Side-chain choices for an antibody Fv against a thiamin biosynthesis sulfur carrier protein

A surface that mixes charged and nonpolar side chains is awkward to bind: covering its leucines can also strip water from neighbouring carboxylates and arginines. The site considered here, a patch of helix and loop on a bacterial thiamin biosynthesis sulfur carrier protein, posed that problem for an antibody Fv. All structures and effects described below were predicted, and none came from a measurement.

Target sequence: MNITTNGDAVSIDPLTVQEYLLSLGIDPRRVAVELNLEILPKAQYETTDLAEGDTLEIVQFVGGGSLPASLPKAG

Starting Fv: VH: QVQLQESGPGLVKPSQTLSLTCSFSGFSLTNSVHYNGWIRQPSGKGLEWLAYINGDDDIEYNPSLKSRLTISKDTSKNQVSLKITSVTAADTAVYFCARSIKLIIDYWGQGTLVTVSS VL: DIQMTQSTSSLSASVGDRVTITCRASQRIDEQLAWYQQKPGKAVKLLIYYADTLNSGVPSRFSGSGSGTDYTLTISSLQQEDFATYFCQQLLELPVTFGQGTKLEIK

Predicted structure:
């Protein structure tokens, strides 16, 4: 499916918001997410499926830590 | 709800091939961000990762065991399978199937005991 | 390869105690760490990832901390259902590696 994340078009597999954040190496506790111009409460990340044409704005809070490890051949 | 269930032979004789199957429910094996696979635990010992496979058939093996391992996926049955060749008593363990994303293991099965004995 | 060390293999405690379990990585892992709870015959549960982020549905008495190579899991007021074995795992690279486990037993 095709979505827009922070202004960039991306093609992804069907995922929840939670799974999408984790696939990017993003700690869900360290961001705020706007889905289709509405703030998505963190409690809804695991139950909200991304859909074709969705627009996400992800705002990371400044904190410590490196990007999470990726699997060697992760797409 | 995501659930994983292991199925295995219980008892295998030395030098034979151990075959394991994990049945998944509540999600599809087609996603490339999920790595699904196997972790084992010998009695009273720590956890040892064996193999992962993702939705695009990208495979990773534990290098110390790679020559004896084959992991495969059947998307239509929603199953992941593992074969271990030339088993010895050292392969006696509880075998867990697992789902991961960026190395985080968010779901495990309850484990199946496999004993290698004459 | 990154080795994970849990120096305490077994720990005795009473209900209501504050319990701390430690984990050390052989190299800096920058908070790339998860904690798991294992009970016999049950599926292993993810408790914490990225060192301090609580997994959904995990009671708030569990917390994680640490940086660099040294990490801790804390149970602030131990409950009967918390007697289990706890493992750490590094999230930085393959091969996947775990600590040896710390068994938490009733005193």
């Amino acid at each position: 499916m095709n979505i827009t994340t922070n202004g960039d078009a991306v093609s992804i597999d069907p995922l929840t918001v939670q799974e999408y954040l984790l696939s990017l190496g993003i700690d869900p506790r360290r961001v705020a997410v706007e889905l289709n111009l509405e703030i998505l409460p963190k409690a809804q990340y695991e139950t909200t499926d991304l859909a074709e044409g969705d627009t996400l704005e992800i705002v990371q809070f400044v904190g410590g830590g490196s990007l999470p490890a990726s699997l060697p051949k992760a797409g | 709800q995501v659930q994983l269930q292991e199925s295995g032979p219980g008892l295998v004789k030395p030098s034979q091939t151990l075959s394991l199957t994990c049945s998944f429910s509540g999600f599809s094996l087609t996603n490339s961000v999920h790595y699904n696979g196997w972790i084992r635990q010998p009695s009273g010992k720590g956890l040892e990762w064996l193999a992962y496979i993702n939705g695009d058939d990208d495979i990773e093996y534990n290098p110390s065991l790679k020559s004896r391992l084959t992991i495969s996926k059947d998307t239509s049955k929603n199953q992941v399978s593992l074969k271990i060749t030339s088993v010895t008593a050292a392969d006696t363990a509880v075998y867990f199937c697992a789902r991961s994303i960026k190395l985080i293991i968010d779901y495990w099965g309850q484990g199946t005991l496999v004993t290698v004995s004459s | 390869d990154i080795q994970m060390t849990q120096s305490t293999s077994s720990l005795s405690a009473s209900v209501g105690d504050r319990v701390t379990i430690t984990c050390r990585a052989s190299q800096r892992i920058d908070e790339q760490l998860a904690w798991y709870q294992q009970k016999p015959g049950k599926a292993v549960k993810l408790l914490i990832y990225y060192a301090d982020t609580l997994n959904s549905g995990v009671p708030s008495r569990f917390s994680g901390s640490g940086s660099g190579t040294d990490y801790t899991l804390t149970i602030s007021s131990l409950q009967q259902e918390d007697f289990a074995t706890y493992f750490c795992q590094q999230l930085l690279e393959l091969p996947v590696t775990f600590g040896q486990g710390t068994k938490l037993e009733i005193k």

Binder residues carry H: for the heavy chain or L: for the light chain, and target residues have no prefix. Numbering is sequential along each chain. Each mutant was built on and compared with the reference, the best design up to that point, which at first was the starting Fv.

L:N55Y, in CDR-L2, was predicted to be deleterious. The asparagine had only grazed target E46, and the mutant could not be placed reliably on the target. A bulky ring may have been hard to fit there, but so faint a contact explained little.

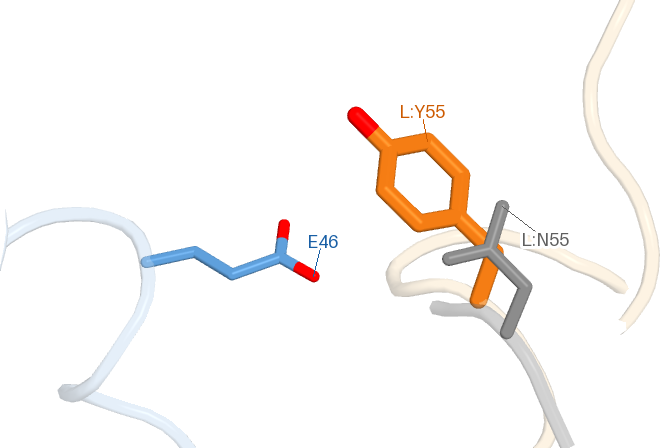
L:N55Y beside target E46, with the old side chain in gray, the new one in orange and the target in blue. These views use one predicted model apiece and draw its polar contacts as dashes; the discussion ignores those that don't recur across predictions.

With L:Y49H + L:L92I, predicted affinity fell sharply. The framework residue L:Y49 had hydrogen-bonded to Q18 and rested against L22 and P28, whereas L:L92 in CDR-L3 had no lasting target contact. No dependable binding mode emerged. A smaller, more polar ring may have suited the nonpolar patch poorly, although the two edits were not separated.

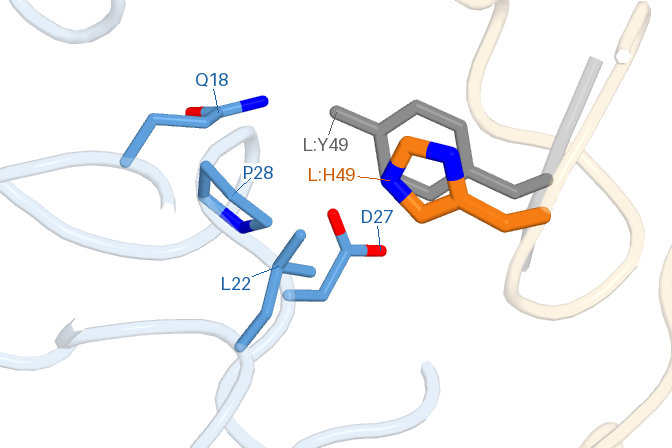
L:Y49H with target Q18, L22, D27 and P28.

H:I101L, in CDR-H3, was expected to reduce affinity. Isoleucine had lain against E19, L22 and S23 on the target helix, and with leucine the placement of the Fv became uncertain. Because these side chains are isomers, the loss suggested that branching and shape mattered beyond hydrophobicity alone.

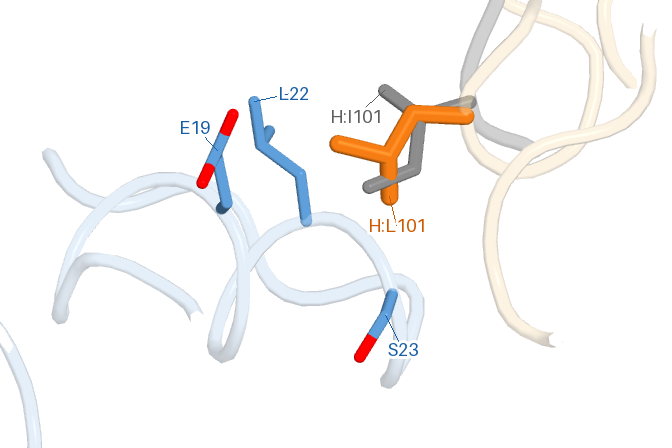
H:I101L with target E19, L22 and S23.

The pair L:S56H + L:L92W was expected to hurt. It replaced a CDR-L2 serine that had hydrogen-bonded to E46 and enlarged a CDR-L3 residue that had no regular partner on the target. Either ring might have been too bulky, but no trustworthy model of the complex was available to show which.

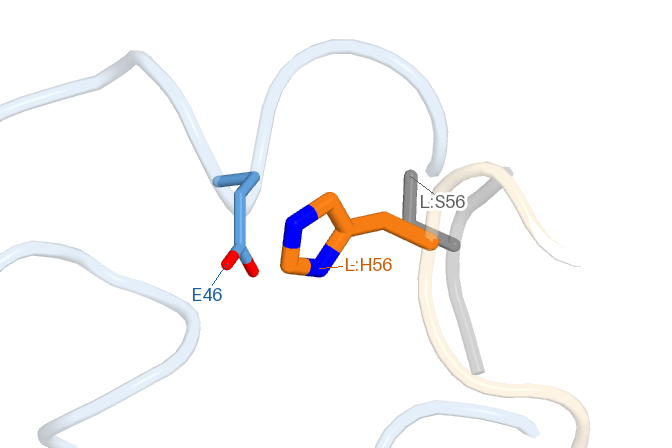
L:S56H near target E46.

H:I101L + L:D30R was predicted to be strongly deleterious. The isoleucine on the helix was again replaced, and the binding geometry was again unresolved. Since the loss exceeded that from H:I101L alone, the charge reversal in CDR-L1 probably added harm, even though L:D30 had made no persistent contact.

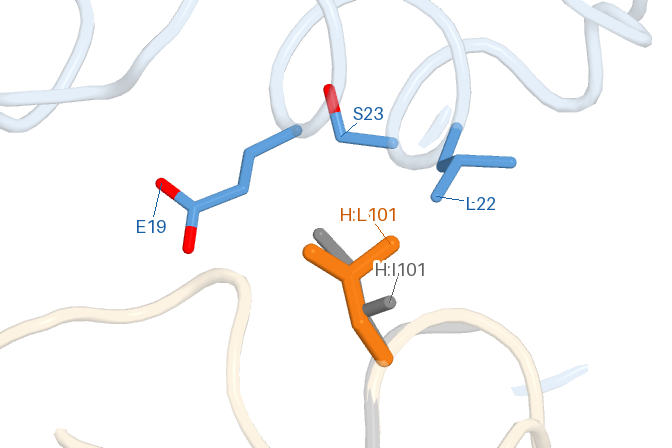
The H:I101L edit of this pair, with target E19, L22 and S23.

Predicted affinity fell with H:K102N + L:L91Y. The CDR-H3 lysine had leaned on S23, while L:L91 in CDR-L3 had not consistently touched the target. The mutant's contacts could not be established. Shortening the lysine or crowding the neighbouring loops with tyrosine could each have been responsible.

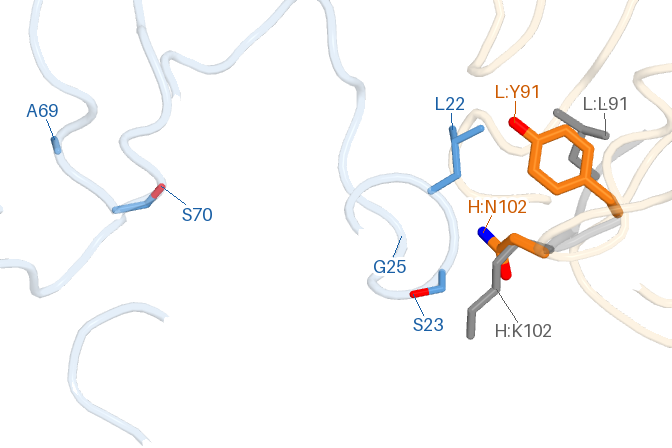
H:K102N + L:L91Y with target L22, S23, G25, A69 and S70.

L:Y49M was predicted to be neutral. The Fv shifted, and methionine only brushed Q18, L22 and P28, giving up the tyrosine's hydrogen bond and closer packing. Neither the ring nor its hydroxyl therefore seemed essential when a flexible nonpolar side chain took their place. The edit was not kept.

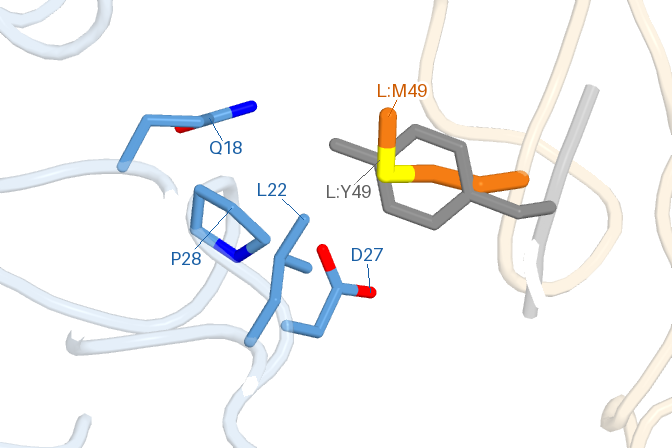
L:Y49M with target Q18, L22, D27 and P28.

L:S56G left predicted affinity about the same. Serine had hydrogen-bonded to E46, and glycine did so through its backbone. A main-chain bond needs no particular side chain, which may explain the tolerance. The starting Fv remained the reference.

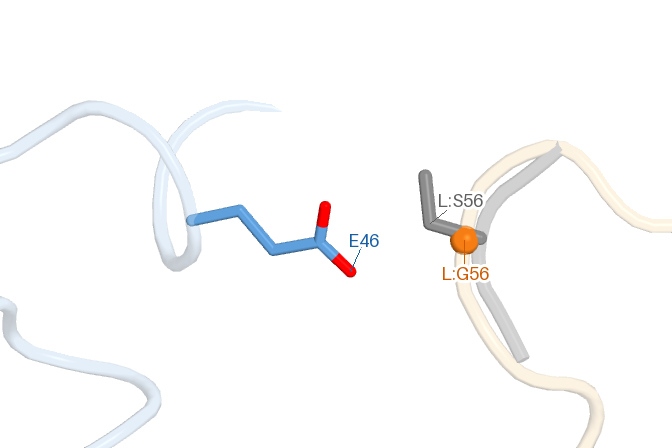
L:S56G beside target E46.

With L:D52M, in CDR-L2, predicted affinity rose. Aspartate had formed a salt bridge with R30 and a backbone hydrogen bond to R29, but it had also held a negative charge close to D27. Methionine lost both bonds and packed against R29 as the Fv shifted. Relief of the repulsion, together with the new packing, plausibly outweighed those losses: a salt bridge has to be judged along with the other charges around it. This mutant became the reference.

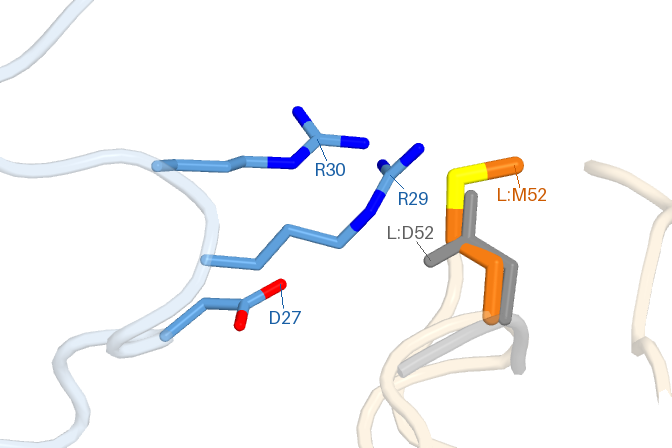
L:D52M with target D27, R29 and R30.

Next door, L:T53Y was expected to reduce affinity greatly. Threonine had hydrogen-bonded to D27 while lying against R29, and the tyrosine mutant had no well-defined position on the target. Both side chains carry a hydroxyl, but tyrosine holds it much farther from the backbone, probably too far for the same bond in the same space.

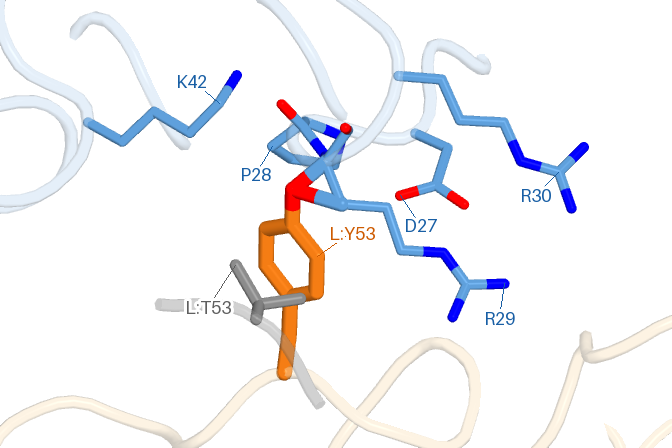
L:T53Y with target D27, P28, R29, R30 and K42.

H:H34K + L:T53Q was predicted to be deleterious. In CDR-H1, lysine replaced the histidine's hydrogen bond to E19 with a salt bridge and packing. In CDR-L2, glutamine stayed against R29 but lost the bond to D27. That loss was a plausible cause, in keeping with L:T53Y, although the cost of removing water from a lysine could also have contributed.

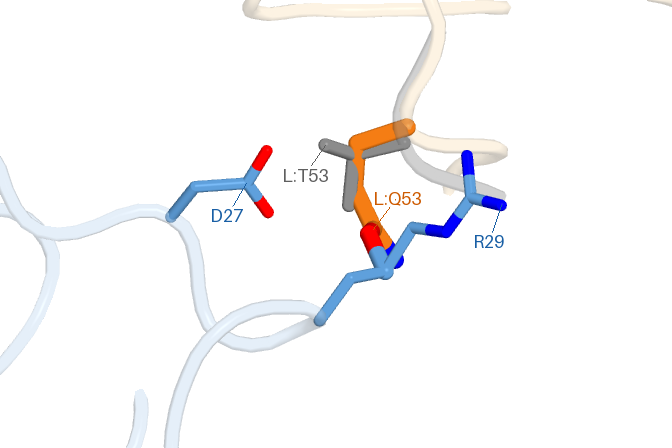
L:T53Q with target D27 and R29.

L:Y50H, in CDR-L2, brought a steep fall in predicted affinity. Tyrosine had packed against D27, which the smaller histidine scarcely reached. The broad ring seemed to supply a fit against this target loop that an imidazole could not reproduce.

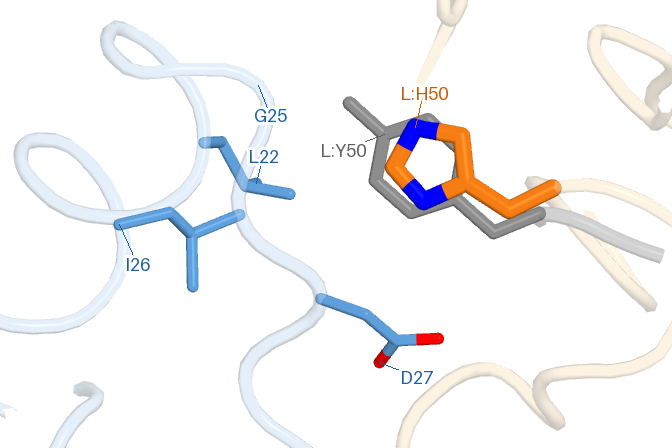
L:Y50H with target L22, G25, I26 and D27.

H:H34N was expected neither to help nor to hurt. The hydrogen bond from histidine to E19 disappeared, and asparagine found no stable contact in its place. The bond had apparently been worth little, perhaps because water could satisfy the carboxylate equally well. The reference stayed unchanged.

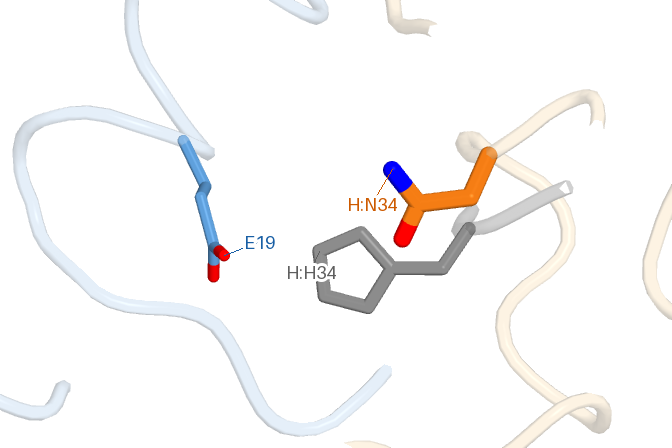
H:H34N near target E19.

H:N36P + H:E60N was predicted to be beneficial. Neither position, in CDR-H1 and CDR-H2 respectively, engaged the target consistently before or after, so contacts did not explain the gain. Proline restricts the backbone and the other edit removed a negative charge, but neither could be credited alone. Both joined L:D52M in the reference.

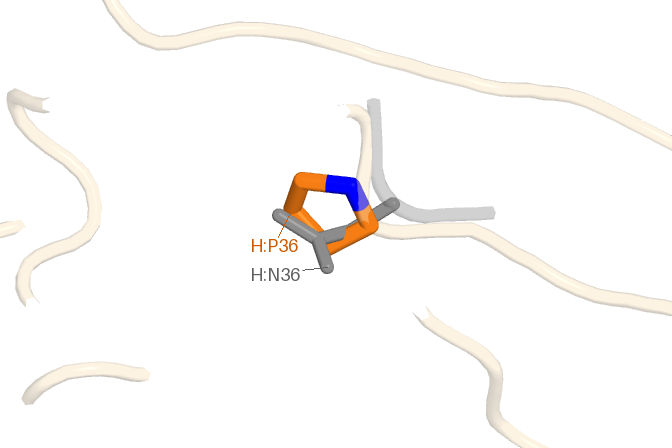
H:N36P, with no target residue close enough to be drawn.

H:H34F was expected to enhance affinity. In place of the histidine's hydrogen bond to E19, phenylalanine packed against both L15 and E19. Taken with the neutral asparagine edit, this suggested that the position gained more from covering the leucine and the carbon stem of the glutamate than from bonding to its charged tip. The edit was carried forward.

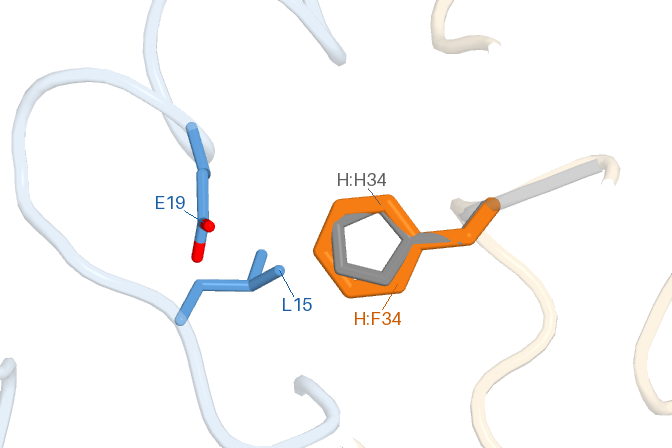
H:H34F with target L15 and E19.

The best design overall was H:H34F + H:N36P + H:E60N + L:D52M, with a predicted affinity far above that of the start and a confidently modelled interface.

Final Fv: VH: QVQLQESGPGLVKPSQTLSLTCSFSGFSLTNSVFYPGWIRQPSGKGLEWLAYINGDDDINYNPSLKSRLTISKDTSKNQVSLKITSVTAADTAVYFCARSIKLIIDYWGQGTLVTVSS VL: DIQMTQSTSSLSASVGDRVTITCRASQRIDEQLAWYQQKPGKAVKLLIYYAMTLNSGVPSRFSGSGSGTDYTLTISSLQQEDFATYFCQQLLELPVTFGQGTKLEIK

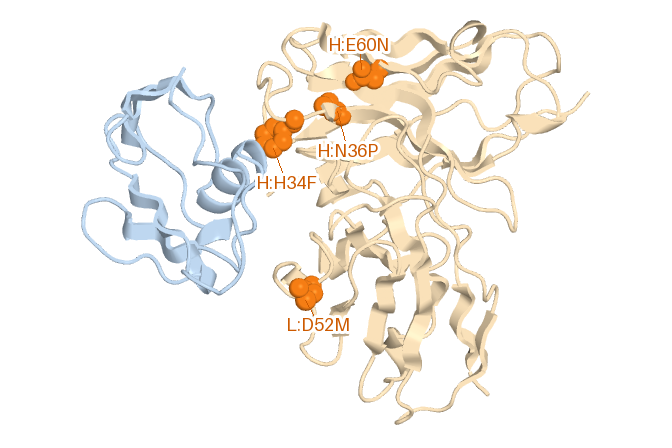
The whole final complex, with the target in pale blue, the binder in pale orange and side chains that differ from the start as orange spheres.

On the heavy-chain side, the predictions favored well-shaped nonpolar cover for L15 and the helix bearing E19, L22 and S23. This came from H:V33, a hydrophobic ring at H:F34, and isoleucine in preference to leucine at H:I101, with H:K102 also resting on S23. H:R99 paired with the charge of E19, while H:N31 and H:S32 hydrogen-bonded to the loop at D13 and P14, although these polar contacts were never tested by an edit.

On the light-chain side, they favored a broad ring at L:Y50 and a compact hydrogen-bonding side chain at L:T53, both against D27, and an uncharged L:M52 against R29. In the final model, R30 had a salt-bridge partner in L:E31. There was some latitude at L:Y49, which accepted methionine, and at L:S56, where glycine also bonded to E46.

The predictions argued against a negative charge beside D27, histidine in place of L:Y50, and tyrosine in place of L:T53 or L:N55. Across this site they favored close packing without like-charge repulsion, even at the price of a hydrogen bond or a salt bridge.